# Editing a nanobody against PRTRC system protein C

The target is bacterial PRTRC system protein C: MTKPSEITVTEVQRKFIYEGRELADFNPELGAEDIKKMHAMTIPELASAVVEGPELKDGAHVYTFKKRLGTKG

The starting nanobody, numbered sequentially along its chain: QVKLQESGGGLVQPGGSLRLSCASSVPTSSFFFMGWYRQAPGKQRELVAGIFSDGNTMYADSVKGRFTISRDDAKNTVFLQMNSLTTEDTAVYYCNAIEEVGGTYTNYWGQGTQVTVSS

Structure prediction before any mutation:
Amino acid sequence: MTKPSEITVTEVQRKFIYEGRELADFNPELGAEDIKKMHAMTIPELASAVVEGPELKDGAHVYTFKKRLGTKG
Amino acid sequence: QVKLQESGGGLVQPGGSLRLSCASSVPTSSFFFMGWYRQAPGKQRELVAGIFSDGNTMYADSVKGRFTISRDDAKNTVFLQMNSLTTEDTAVYYCNAIEEVGGTYTNYWGQGTQVTVSS
């Protein structure tokens, strides 16, 4: 019986999408927020972006980074 | 096989300093990214500091101004200088390195070194 937190070699892939382009998953042990922060080094607007998802699409967990425009809490 | 070995952890009083080292069995110049992560009991592992192959660095907001990552490719070693430590910095610190070959990213991890900041 597989424990709920155990991930095996058949793991579902992750995808990170920003404005329709796919960004690299540098480290599967990191959450999507940290992946976003790493990409912010070359895409500065990602520093303030919101992480949405995951959504399951075509066998992959898809996270979407959305730039926040004029909305502050 | 790539091996990362952390050292420099230990017990320190609040306000104190520690310097962590991560020695690599292969040239550190070959890595896309090297970084330090930490995990406190019952919490998720978090990125603390990282350094890219081009020399750019990144830091968690909680450590900016107190921690400095550096790399010495002649020694195949990455360092984390930790100043002004607080009890909230208590965690196991892990070294990570990311190798990029042909668009494929491979991650390597050390076994971790304990940092304990006593109140």

All structures and changes in binding described here are a computer model's predictions, and none comes from an experiment.

## 1. How does the nanobody fare with isoleucine in place of Phe32, leucine in place of Tyr105 and threonine in place of Asn107?

The calculation disfavors this mutant, so the starting design remains the incumbent, the design to beat. In it, Phe32 in CDR1 rests against the target's Phe26, and Tyr105 in CDR3 lies on Ala24 and Phe26. Asn107, also in CDR3, hydrogen-bonds to the target's Asn27 and the backbone of Phe26. The mutant has no reliable placement, so its contacts are unknown, but losing aromatic rings and shortening a polar side chain could each hurt.

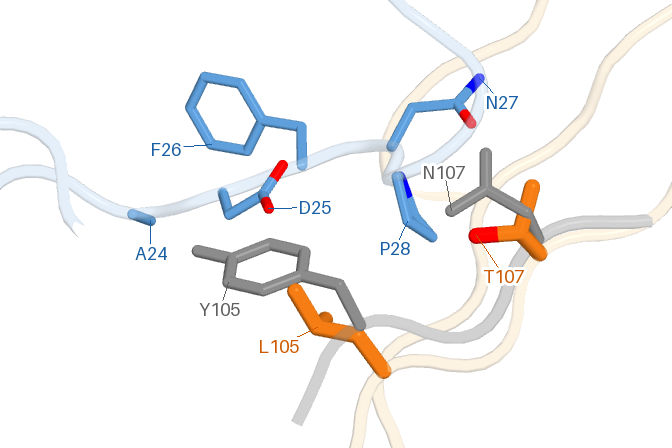
Leu105 and Thr107 overlaid on the earlier pose near target residues Ala24 to Pro28, with old side chains gray, new ones orange and target residues blue. Only one of the repeated predictions is pictured each time, with dashes for its possible hydrogen bonds; the description keeps to bonds found in a majority of the models.

## 2. What about proline in place of Phe32, tryptophan in place of Asn56 and phenylalanine in place of Ile98?

This combination is disfavored, and the model cannot position it with confidence. In the incumbent, Ile98 in CDR3 joins Phe32 against the target's Phe26, while Asn56 in CDR2 touches the target's Met41. Proline restricts the backbone and the other edits add bulk, so strain and crowding are both possible.

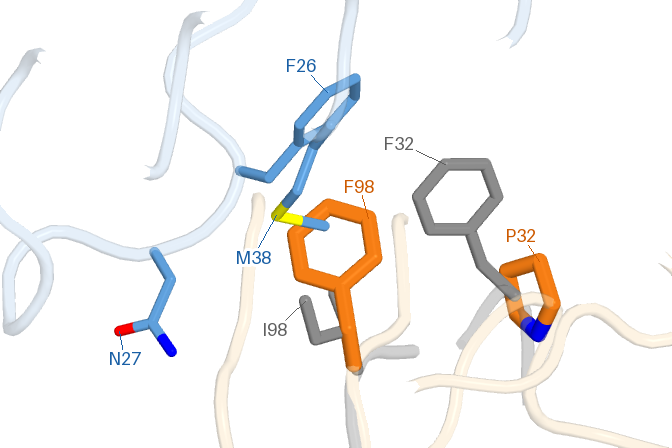
Phe98 and Pro32 on the earlier pose, with the target's Phe26, Asn27 and Met38.

## 3. What comes of tryptophan in place of Phe32, valine in place of Ile98 and leucine in place of Asn107?

The calculation again prefers the incumbent. All the edited residues originally meet the target's Phe26, and the mutant yields no dependable pose. Leucine's side chain cannot make asparagine's hydrogen bonds, a plausible cost, though the larger ring at 32 or the shorter side chain at 98 may matter too.

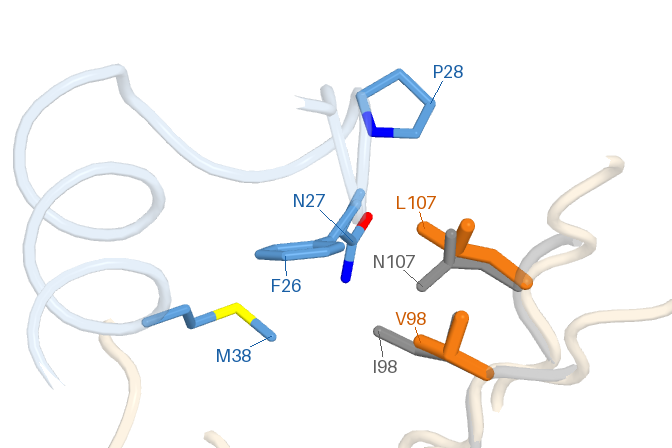
Leu107 and Val98 on the earlier pose, near the target's Phe26, Asn27 and Pro28.

## 4. What does leucine in place of Phe31 do?

It is favored by the calculation, and the Leu31 mutant becomes the incumbent. Neither side chain at this CDR1 position keeps a steady hold on the target, so contacts do not explain the gain. An effect on the loop's shape is one possibility.

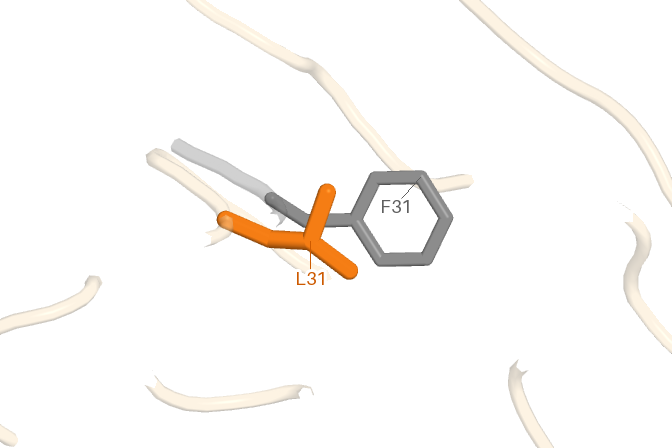
Leucine in place of Phe31, with no target residue near enough to draw.

## 5. How does isoleucine in place of Tyr105 fare?

This edit is disfavored and dropped. Tyrosine covers the target's Ala24 and Phe26, whereas isoleucine reaches only Phe26. The nanobody's framework Leu47 gains a contact with the target's Leu30, which apparently does not compensate. The tyrosine ring's broad reach seems to suit this stretch of target loop.

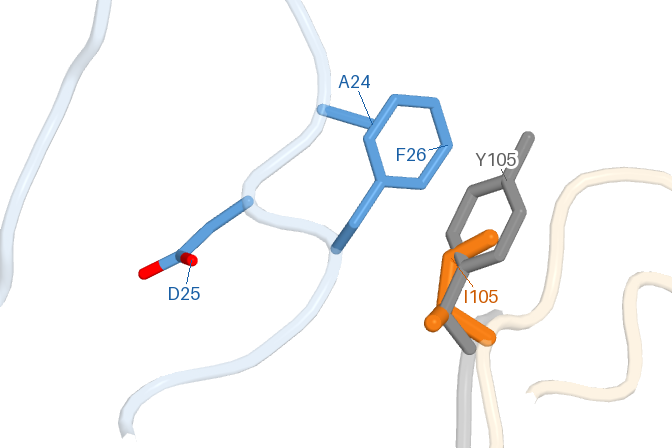
Isoleucine in place of Tyr105 beside the target's Ala24, Asp25 and Phe26.

## 6. What happens with valine in place of Phe33 and leucine in place of both Ile98 and Asn107?

The calculation strongly disfavors the mutant and finds no convincing pose. The incumbent's Phe33, in CDR1, leans on Met38 in a target helix, while Ile98 and Asn107 engage the loop at Phe26. These edits may weaken the grip on both regions at once, but their effects cannot be separated.

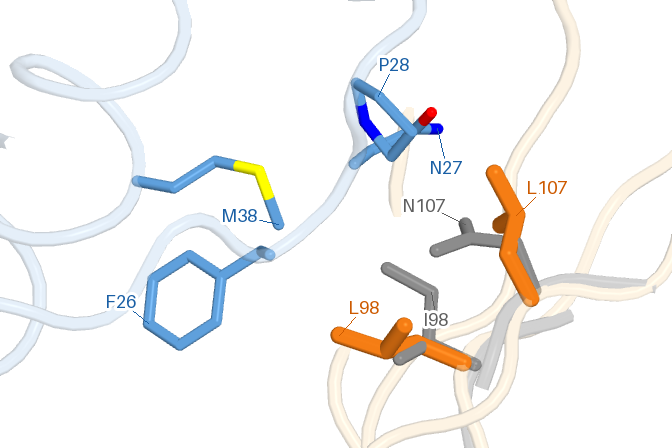
Leu107 and Leu98 on the earlier pose, with the target's Phe26, Asn27 and Met38.

## 7. What about phenylalanine in place of Leu31, isoleucine in place of Val101 and arginine in place of Gly102?

Together they are disfavored. Position 31 and CDR3 positions 101 and 102 make no lasting target contact before or after, so the interface offers no explanation. Restoring Phe31 undoes a favored edit and could account for the loss without either CDR3 change being harmful.

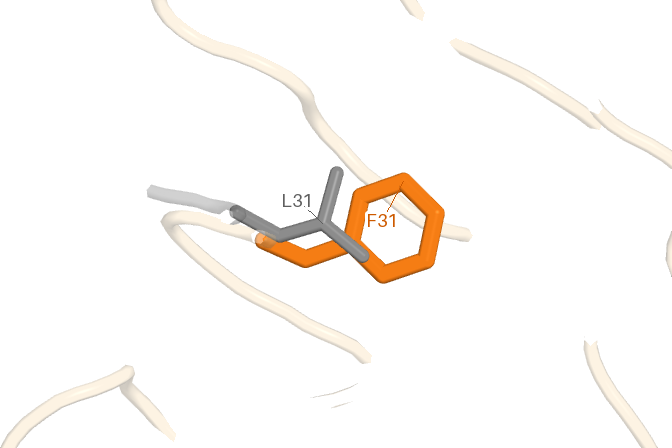
Phenylalanine in place of Leu31, with no target residue close enough to show.

## 8. What follows from leucine in place of both Phe33 and Phe52, with proline in place of Tyr105?

This mutant is heavily disfavored, and its placement is uncertain. The incumbent's Phe52, in CDR2, lies across the target's Met38 and Met41, with Phe33 also on Met38. Aromatic rings often pack well against methionine, and these edits remove both, along with the tyrosine covering the target's Ala24 and Phe26. Any of those losses might contribute.

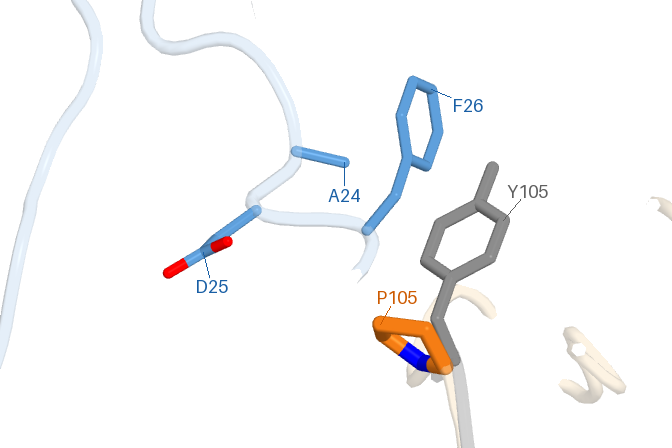
Pro105 on the earlier pose, beside the target's Ala24, Asp25 and Phe26.

## 9. What does phenylalanine in place of Ile98 do alone?

The calculation disfavors it by a wide margin. Isoleucine sits against the target's Phe26, and although another ring might seem a natural partner, no trustworthy pose emerges. Being hydrophobic is evidently not enough here, perhaps because the space suits a compact, branched side chain.

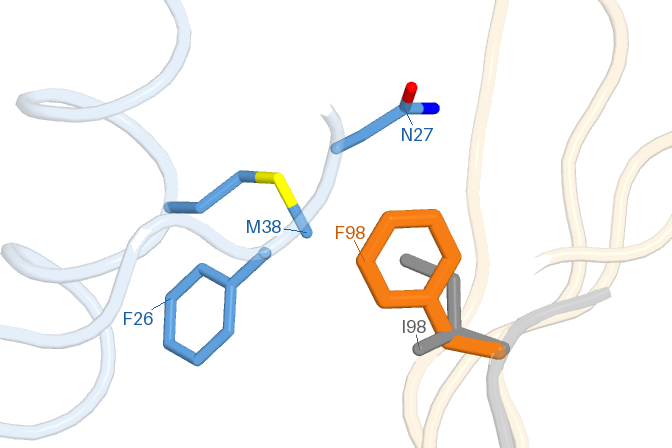
Phe98 on the earlier pose, among the target's Phe26, Asn27 and Met38.

## 10. And aspartate in place of Ile98?

It too is strongly disfavored, with no reliable pose. Aspartate would put a charge where isoleucine offers a nonpolar surface to the target's Phe26, and burying charge is usually costly. Taken with the phenylalanine result, this suggests that both shape and hydrophobicity matter at 98.

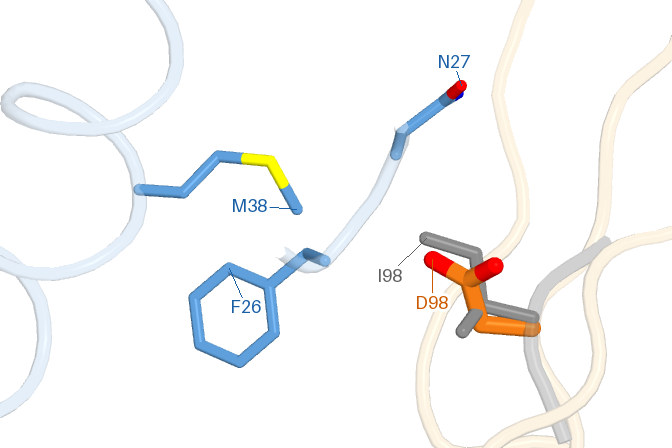
Asp98 on the earlier pose, among the target's Phe26, Asn27 and Met38.

## 11. What comes of tyrosine in place of both Phe32 and Phe52, with leucine in place of Ile98?

Conservative as they look, these edits are sharply disfavored. They add hydroxyls to the rings that meet the target's Phe26 and its methionines, and shift the branch point at 98. A snug interface might resist any of these, but without a credible pose the cause stays open.

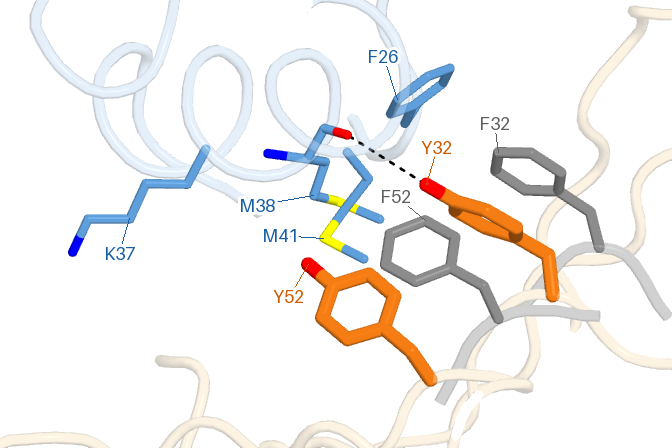
Tyr52 and Tyr32 with the target's Phe26, Lys37, Met38 and Met41.

## 12. How about histidine in place of Phe33, glycine in place of Asp54 and isoleucine in place of Thr104?

The calculation favors this mutant, which becomes the incumbent and carries Leu31 forward. His33 keeps phenylalanine's contact with the target's Met38, using a smaller, more polar ring. Positions 54 in CDR2 and 104 in CDR3 have no steady target contact in either design. The contacts therefore leave the gain unexplained, and no single edit can claim it.

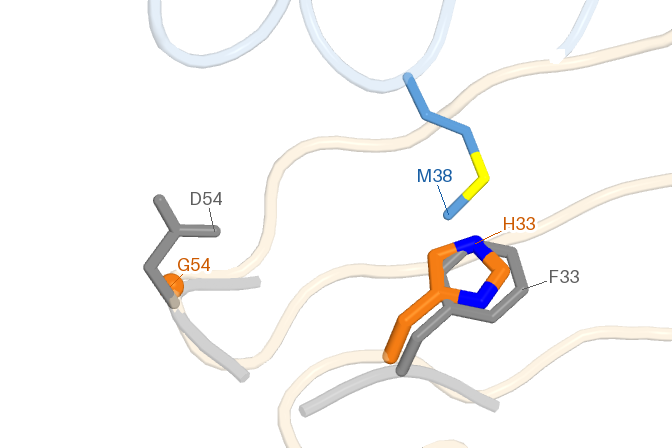
His33 and Gly54 shown with the target's Met38.

## 13. What does tyrosine in place of Phe52 do by itself?

It is strongly disfavored. Phenylalanine packs against the target's Met38 and Met41, while the tyrosine mutant cannot be placed with any assurance. The only addition is a hydroxyl, which may lack room or a hydrogen-bonding partner at the ring's tip.

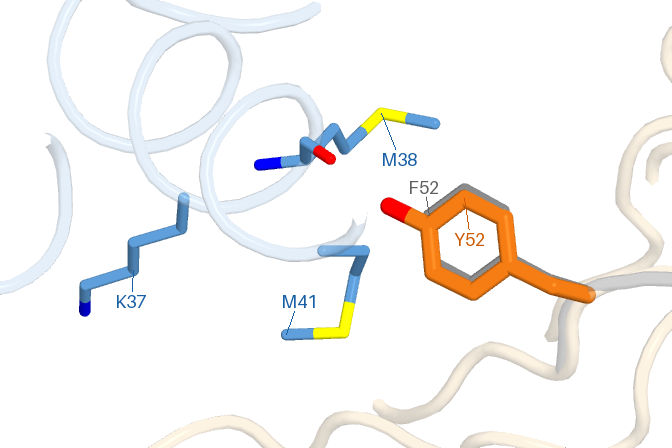
Tyr52 on the earlier pose, near the target's Lys37, Met38 and Met41.

## 14. What happens with tyrosine in place of Asn56, leucine in place of Asn96 and threonine in place of Asn107?

The mutant is heavily disfavored by the calculation and lacks a dependable pose. In the incumbent, Asn56 meets the target's Met41, Asn96 in CDR3 grazes Asn27, and Asn107 hydrogen-bonds to Phe26 and Asn27. Every mutant so far that replaces Asn107 has lost ground, which hints that those bonds matter, though other edits have always come along.

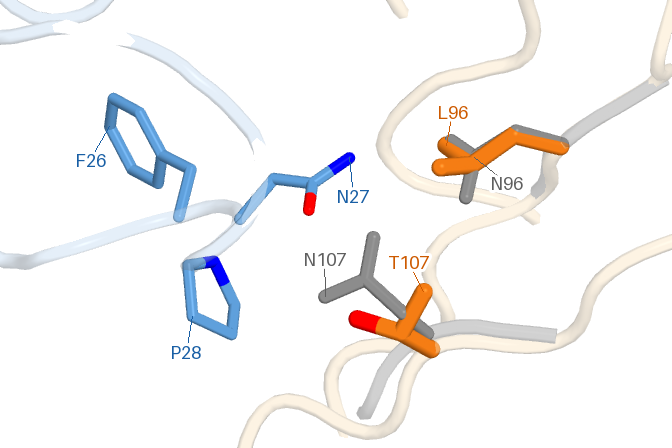
Thr107 and Leu96 on the earlier pose, by the target's Phe26, Asn27 and Pro28.

## 15. What does proline in place of Gly50 do?

The calculation comes down strongly against it. Gly50, in CDR2, has no steady target contact, and the proline mutant gives no firm pose. Proline adds a rigid ring where there was no side chain, which may be hard to accommodate with the current neighbors, including the nanobody's bulky Phe52.

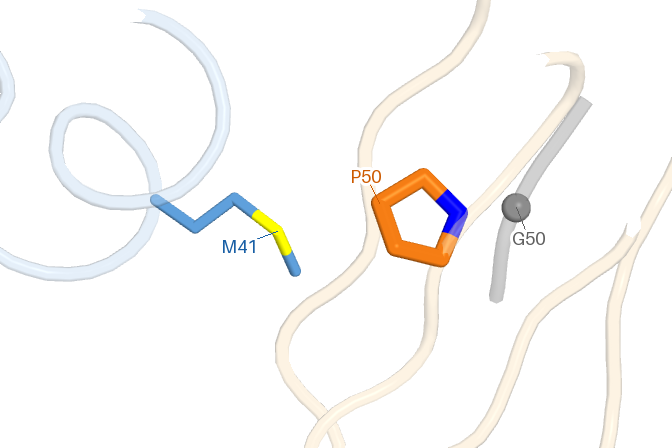
Proline in place of Gly50 near the target's Met41.

## 16. What about methionine in place of Phe32, leucine in place of His33 and tyrosine in place of Ile98?

This set is strongly disfavored. Met32 loses phenylalanine's hold on the target's Phe26, although Tyr98 still touches that residue and Leu33 reaches it as well as Met38.

Elsewhere, the nanobody's Phe52 and Met58 both let go of Met38, and Phe52 picks up the target's Phe26 and Thr42. Framework Tyr37 trades the target's Leu30 for Asn27. The interface seems to have shifted, perhaps to make room for Tyr98, and its new contacts bring no net benefit.

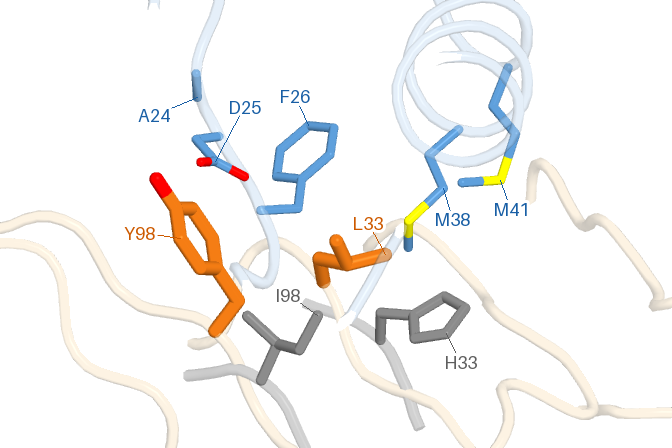
Tyr98 and Leu33 with the target's Ala24, Phe26, Met38 and Met41.

## 17. What follows from histidine in place of both Phe32 and Tyr105, with serine in place of Thr57?

The calculation disfavors these by a large margin and leaves the pose unresolved. The rings meeting the target's Phe26 become smaller and more polar, while Thr57 in CDR2 only brushes Met41 to begin with. Reduced coverage at 105 would fit the earlier isoleucine result, but this mutant does not isolate it.

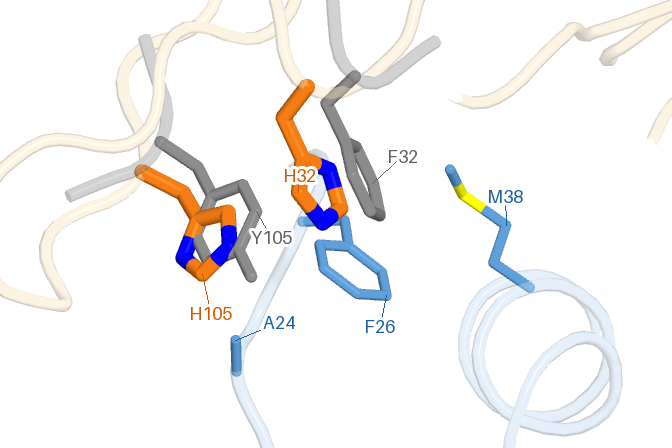
His105 and His32 with the target's Ala24, Phe26 and Met38.

## 18. What comes of aspartate in place of Phe32, proline in place of Gly50 and asparagine in place of Phe52?

This mutant is strongly favored by the calculation and replaces the incumbent. Pro50 now packs against the target's Met38 and Met41, the pair Phe52 used to cover, while Asn52 keeps only Met41. Asp32 merely grazes the target's Phe26, but the nanobody's His33 now reaches it. Framework Leu47 gains a contact with Met38 as Met58 loses one.

Proline alone was strongly disfavored on the same incumbent, so its effect depends on the accompanying edits. Plausibly, shrinking residue 52 frees room for it to settle against the methionines, although Asp32 may contribute as well.

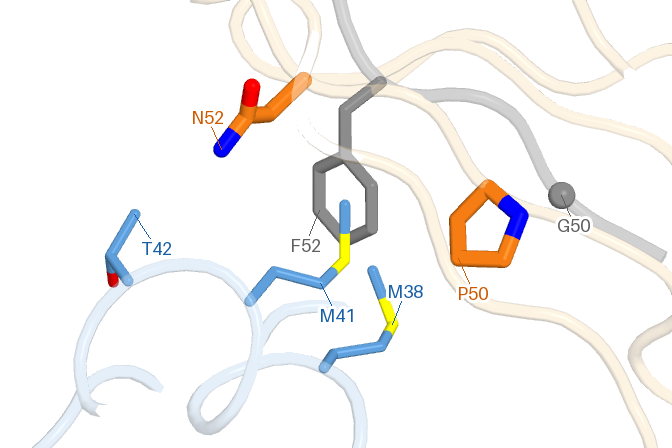
Asn52 and Pro50 beside the target's Met38, Met41 and Thr42.

## What does this target want from a binder?

The mutant from trial 18 is the best design overall: QVKLQESGGGLVQPGGSLRLSCASSVPTSSLDHMGWYRQAPGKQRELVAPINSGGNTMYADSVKGRFTISRDDAKNTVFLQMNSLTTEDTAVYYCNAIEEVGGIYTNYWGQGTQVTVSS

It carries Leu31, Asp32, His33, Pro50, Asn52, Gly54 and Ile104. Its predicted binding is far better than the starting design's, and its interface is modelled with confidence.

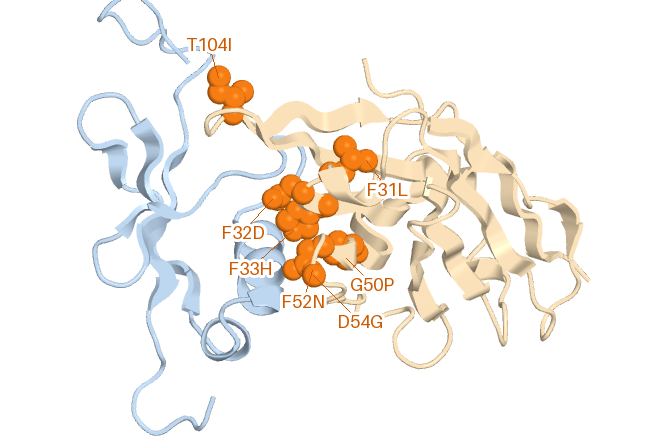
The whole final complex, with the target pale blue, the nanobody pale orange and side chains that differ from the start as orange spheres.

At the target's loop, the predictions favor a compact hydrophobic isoleucine at nanobody position 98 against Phe26, and a broad tyrosine ring at 105 spanning Ala24 and Phe26. With less direct evidence, they favor Asn107 for its hydrogen bonds to Asn27 and the Phe26 backbone. A ring at 32 is dispensable in the final design, where His33 touches both Phe26 and Met38.

At the target's helix, they favor close packing on Met38 and Met41, best achieved here by Pro50 alongside a modestly sized Asn52. The nanobody's Asn56 adds contact with Met41, and its Met58 with Lys37 and Met41.

The framework also takes part in the modelled interface, though these residues were never edited. Tyr37 hydrogen-bonds to the target's Asn27 and touches Leu30, while Leu47 lies against Leu30, Asp34 and Met38. Arg45 forms a salt bridge with the target's Glu29, on which Trp109 also rests.

The predictions argue against an aromatic ring or negative charge at 98, isoleucine at 105, tyrosine at 52, and proline at 50 without changes around it.